The target is a KEOPS complex subunit from Thermoprotei, possibly a single domain of it: MKIHSELVLTYGEEREAKTVYYALKPDNVFAKEGMAIKDVLENSKIKIIVELRGNHRIIGTLYSTLNEILAHVKSIEVLLKKLK

The starting nanobody, numbered sequentially along its chain, is: QVQLQESGGGLVQAGGSLRLSCAASGRTFNIAAMGWFRKAPGKEREFVAAIKWNGDDTYYADSVKGRFAFSRDNAKNTVYLQMNSLKPEDTAVYYCVALLKLSDDPDYLKIEVYWGQGTQVTVSS

All structures and binding effects described here are computed predictions; none is measured.

The first design changes the binder's K to R at position 52, Y to W at 59, V to F at 97 and Y to R at 108. Originally, K52 and Y59 in CDR2 touch target L83, while in CDR3, V97 meets target L79 and Y108 lies against target K18 and Y22. The variant ranks lower than the start, which remains the working design. No reliable pose emerges, so the loss cannot be traced to any one mutation.

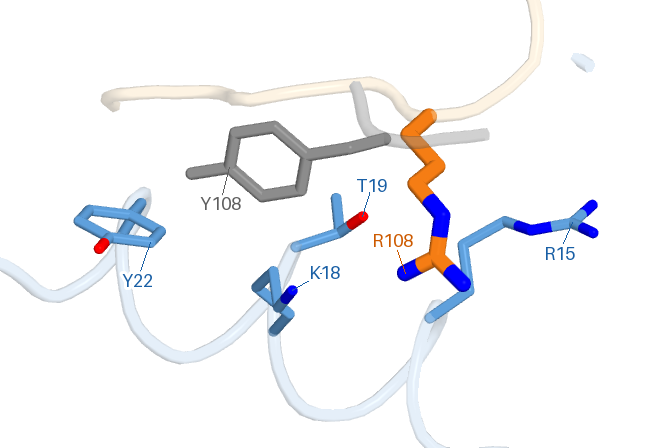
Y to R at 108, overlaid on the earlier pose, with the old side chain gray, the new one orange and target R15, K18, T19 and Y22 blue. Here and below, any dashes link polar atoms that lie close in one sampled model; the discussion ignores those that don't recur across predictions.

In CDR3, P to Q at position 106 is paired with I to W at 111. P106 grazes target R15; I111 rests against target T19, A23 and L80 and shares a backbone hydrogen bond with A23. Predicted binding is weaker. The binder's placement is uncertain, though tryptophan may be too bulky here.

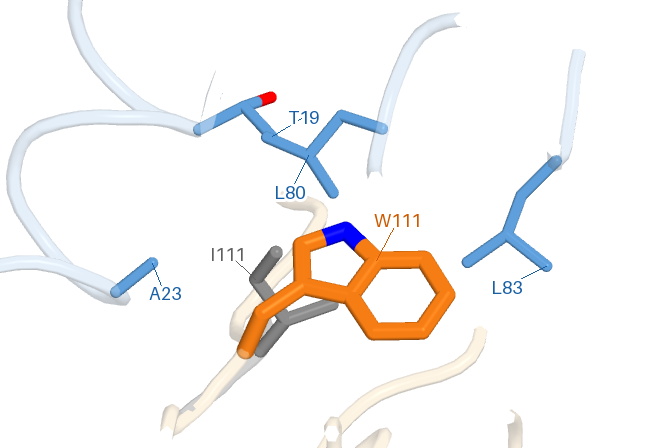
I to W at 111, beside target T19, A23, L80 and L83.

Next come Y to F at position 108, which touches target K18 and Y22, and E to G at 112, a CDR3 residue against target K25. This design scores below the start. Without a dependable pose, it is unclear whether the missing hydroxyl, the missing acid or a looser backbone matters.

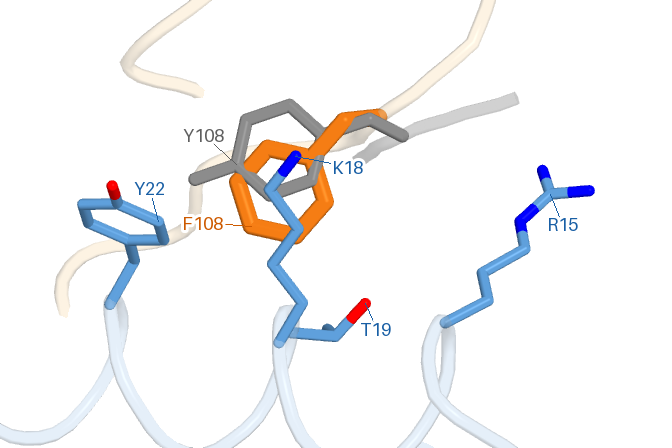
Y to F at 108, beside target R15, K18, T19 and Y22.

Another design combines Y to E at position 59, D to Y at 105, Y to I at 108 and I to V at 111. Beforehand, Y59 touches target L83, D105 in CDR3 has no stable partner, Y108 meets target K18 and Y22, and I111 meets target T19, A23 and L80. The combination ranks higher and becomes the working design. E59 forms a salt bridge with target K82, and Y105 makes a backbone hydrogen bond to target R15. I108 keeps its predecessor's partners, V111 retains target A23 and L80, and binder L99 gains target L80 and L83. The new charge pair plausibly helps, but its share is not isolated.

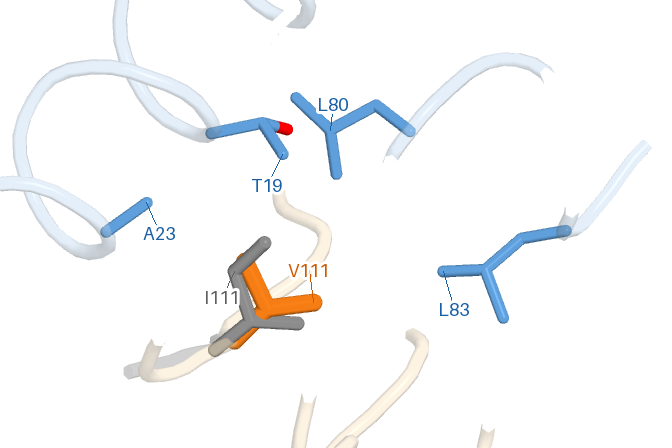
I to V at 111, beside target T19, A23, L80 and L83.

P to L at position 106 replaces a proline whose backbone now hydrogen-bonds to target R15. The mutation is predicted to destabilize the complex, and the pose is unresolved. Proline may hold the loop in shape, which would also fit the earlier glutamine result.

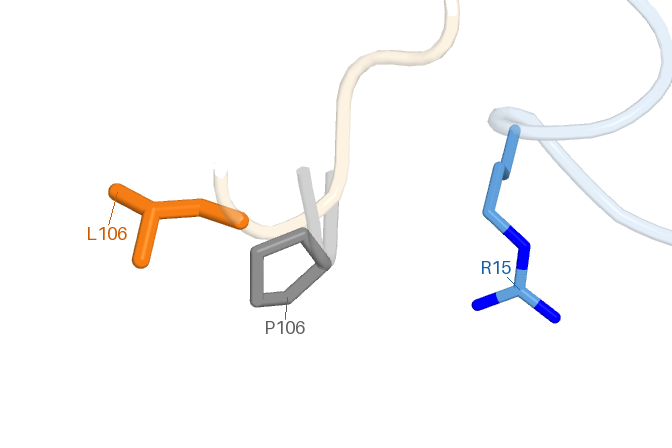
P to L at 106, beside target R15.

V to A at position 111 shortens a side chain lying against target A23 and L80. The design underperforms in silico. Alanine only brushes target Y22 and A23, suggesting that this nonpolar patch needs more than a methyl group.

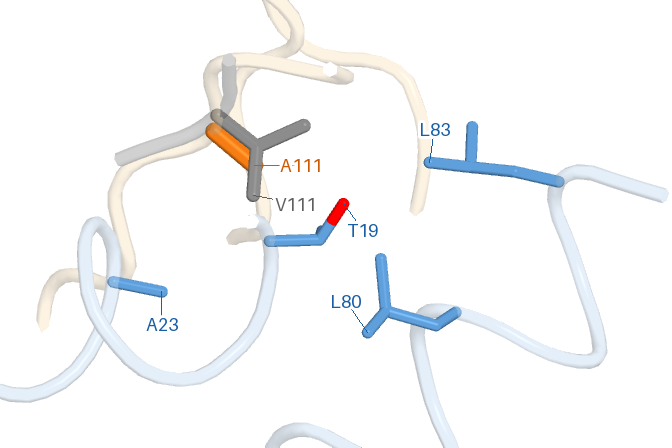
V to A at 111, beside target T19, A23, L80 and L83.

Two CDR3 mutations follow: S to G at position 103, which has no lasting contact, and E to D at 112, which now leans on target P26. The pair scores above the working design and is carried forward. G103 still lacks a partner and D112 scarcely reaches P26. Elsewhere, binder A32 gains target L83, while binder E44 loses its salt bridge to target K74. These contacts do not explain the gain.

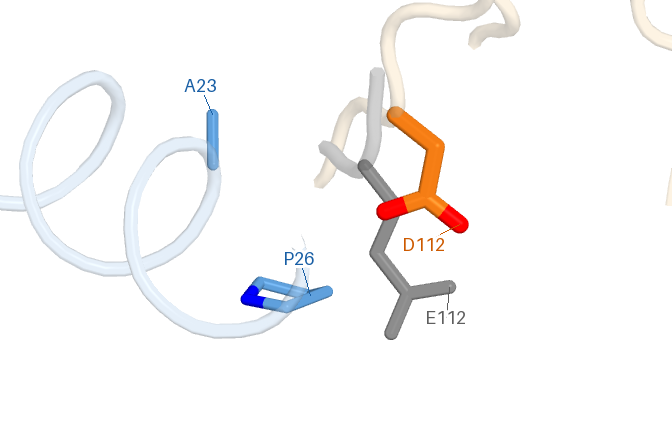
E to D at 112, beside target A23 and P26.

A to I at position 32, in CDR1, comes with I to R at 108. A32 touches target L83, and I108 sits against target K18, T19 and Y22. Predicted binding is much weaker. Both new residues keep those partners, although binder V111 loses target L80. Arginine's charge may be unwelcome near target R15 and K18, but the larger residue at 32 could also contribute.

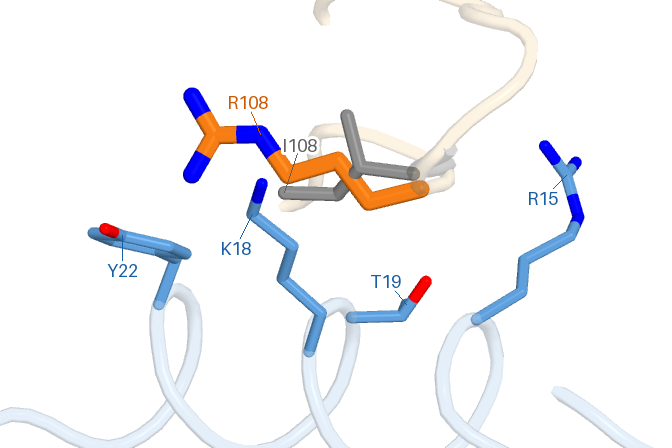
I to R at 108, beside target R15, K18, T19 and Y22.

Y to S at position 105 alters a residue that meets target R15 through a backbone hydrogen bond. The design ranks lower. Serine preserves that bond, while binder A33 and F37 lose target L79 and K74, respectively. Tyrosine may support the loop indirectly, since its own contact offers no explanation.

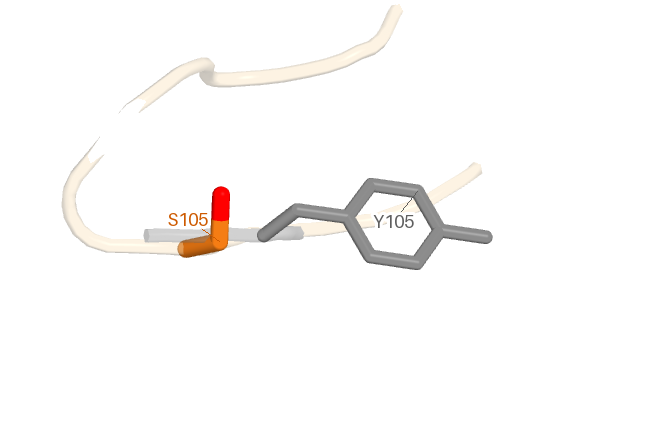
Y to S at 105, with no target residue near enough to draw.

The next design changes A to V at position 50, in CDR2 against target K82, and V to I at 113, in CDR3 against target I76. Together they are predicted to stabilize the complex, and both join the working design. V50 stays on K82, I113 reaches target L79 as well as I76, and binder K110 gains target Y22. Slightly larger nonpolar side chains probably fill space along the target helix, though neither mutation is tested alone.

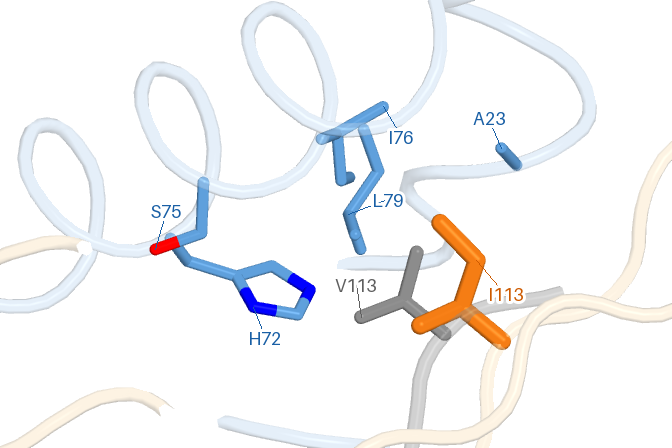
V to I at 113, beside target A23, H72, S75, I76 and L79.

Four starting residues return through E to Y at position 59, Y to D at 105, I to Y at 108 and I to V at 113. On the target, E59 pairs with K82, Y105 bonds to R15, I108 touches K18, T19 and Y22, and I113 touches I76 and L79. The result scores far below the working design. Y59 cannot form the salt bridge, D105 has no steady partner, Y108 loses T19, and V113 makes only glancing contact. Binder D104, P106 and D107 also lose their polar links to target R15 and K18, suggesting that this stretch of CDR3 engages as a unit.

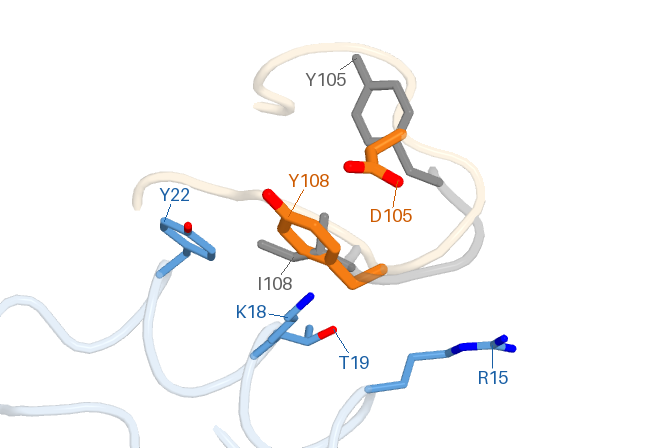
I to Y at 108 and Y to D at 105, with target R15, K18, T19 and Y22.

D to Y at position 107 and D to G at 112 replace CDR3 acids that form salt bridges with target K18 and K25, respectively. This variant underperforms in silico. Y107 merely skims target R15 and K18, and G112 holds no contact, so lost charge pairing is a likely cause.

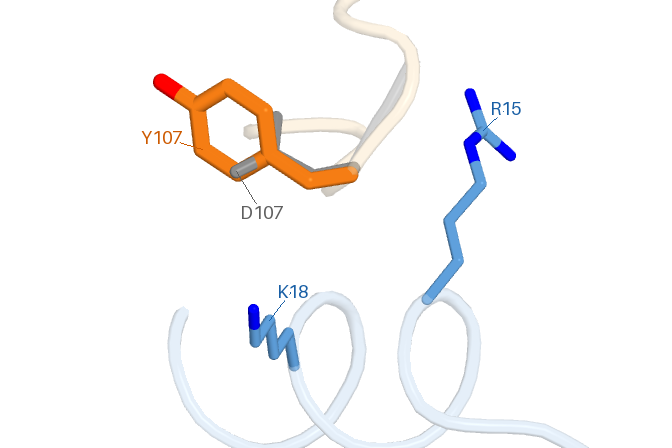
D to Y at 107, beside target R15 and K18.

A to P at position 32 changes a residue that by now only grazes target L83. Predicted binding is stronger, and the proline is kept. It has no stable contact itself, but binder A33 and W53 now meet L83. Binder I113 trades target L79 for A23, while V50 and V111 loosen from target K82 and L80. Proline may stiffen CDR1 in a shape that positions nearby residues.

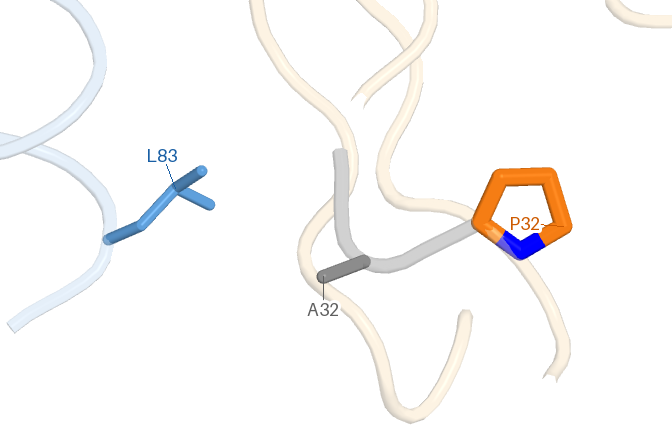
A to P at 32, beside target L83.

I to L at position 108 moves the branch point of a side chain resting on target K18 and Y22. The design ranks lower. Leucine keeps both partners, but neighboring binder L109 no longer packs against target T19, so branching next to the backbone may help set the loop's shape.

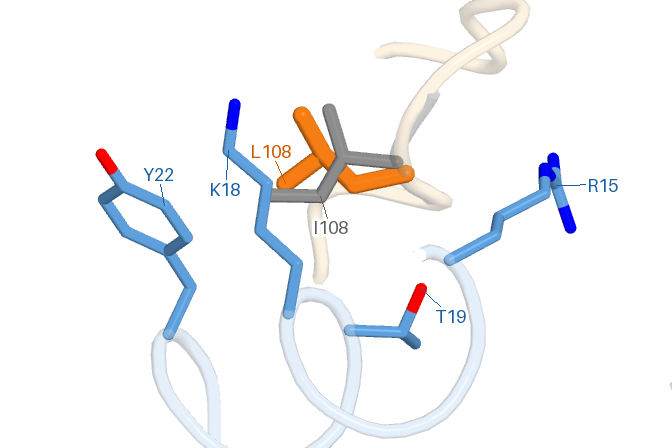
I to L at 108, beside target R15, K18, T19 and Y22.

K to A at position 110 trims a CDR3 residue lying against target Y22. The mutation is predicted to destabilize the complex greatly. Alanine still touches Y22, yet binder L102 loses it, and binder D104 and Y105 lose their bonds to target R15. Lysine therefore seems to help organize the wider loop.

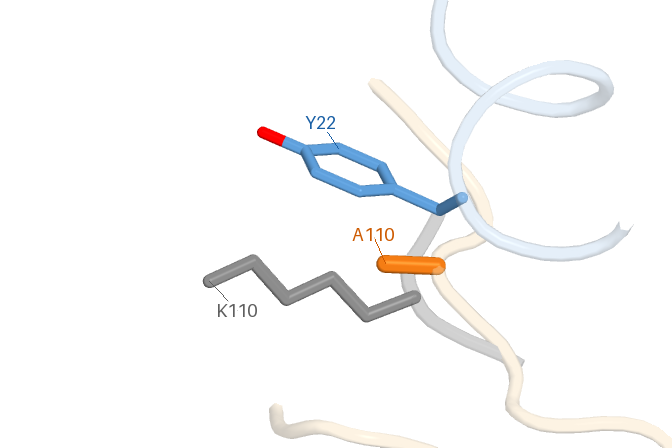
K to A at 110, beside target Y22.

V to A at position 50 is combined with Y to N at 105. V50 lightly contacts target K82 and L83, and Y105 has its backbone bond to target R15. This design ranks far lower and yields no trustworthy pose. Losing tyrosine fits the earlier serine result, but the two effects cannot be separated.

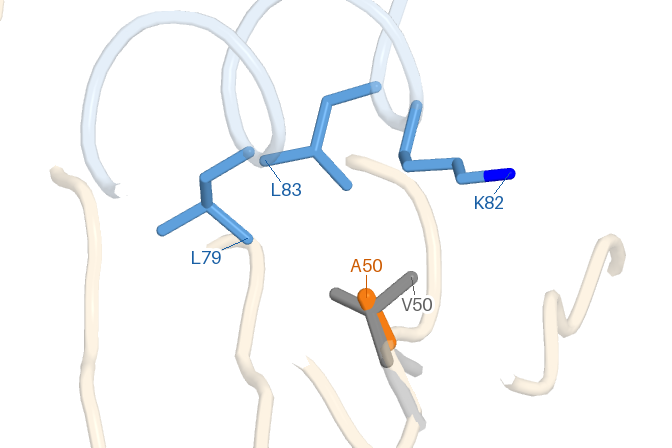
V to A at 50, beside target L79, K82 and L83.

The best design is the one that adds P32 to the previously retained V50, E59, G103, Y105, I108, V111, D112 and I113. It ranks far higher than the start, and its interface is predicted with confidence.

Its sequence is: QVQLQESGGGLVQAGGSLRLSCAASGRTFNIPAMGWFRKAPGKEREFVAVIKWNGDDTEYADSVKGRFAFSRDNAKNTVYLQMNSLKPEDTAVYYCVALLKLGDYPDILKVDIYWGQGTQVTVSS

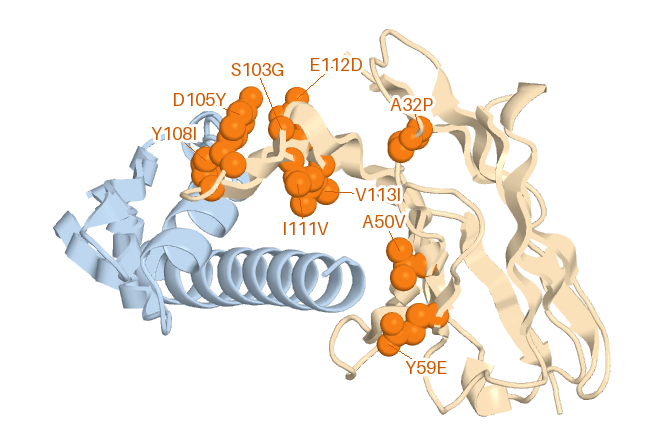
The whole final complex, with the target pale blue, the binder pale orange and side chains that differ from the start as orange spheres.

The predictions favor a binder that covers the target's helical surface at S75, I76, V78, L79 and L83 with nonpolar side chains, supplied here by framework F37, F47 and W115 and loop residues A33, W53, V97, L99 and I113. Around this core they favor acids facing the target's basic residues: binder E44 with K74, E59 with K82, D104 with R15, D107 with K18 and D112 with K25.

Single mutations support binder I108 over leucine and V111 over alanine, along with P32, Y105, P106 and especially K110, which probably act partly through loop shape. V50, E59, G103, D112 and I113 are supported only in combination. The predictions argue against trimming positions 105, 110 or 111 to very small side chains and against replacing P106. Less directly, they also disfavor arginine or aromatic rings at 108, tryptophan at 111 and removal of the acids that face the target's lysines.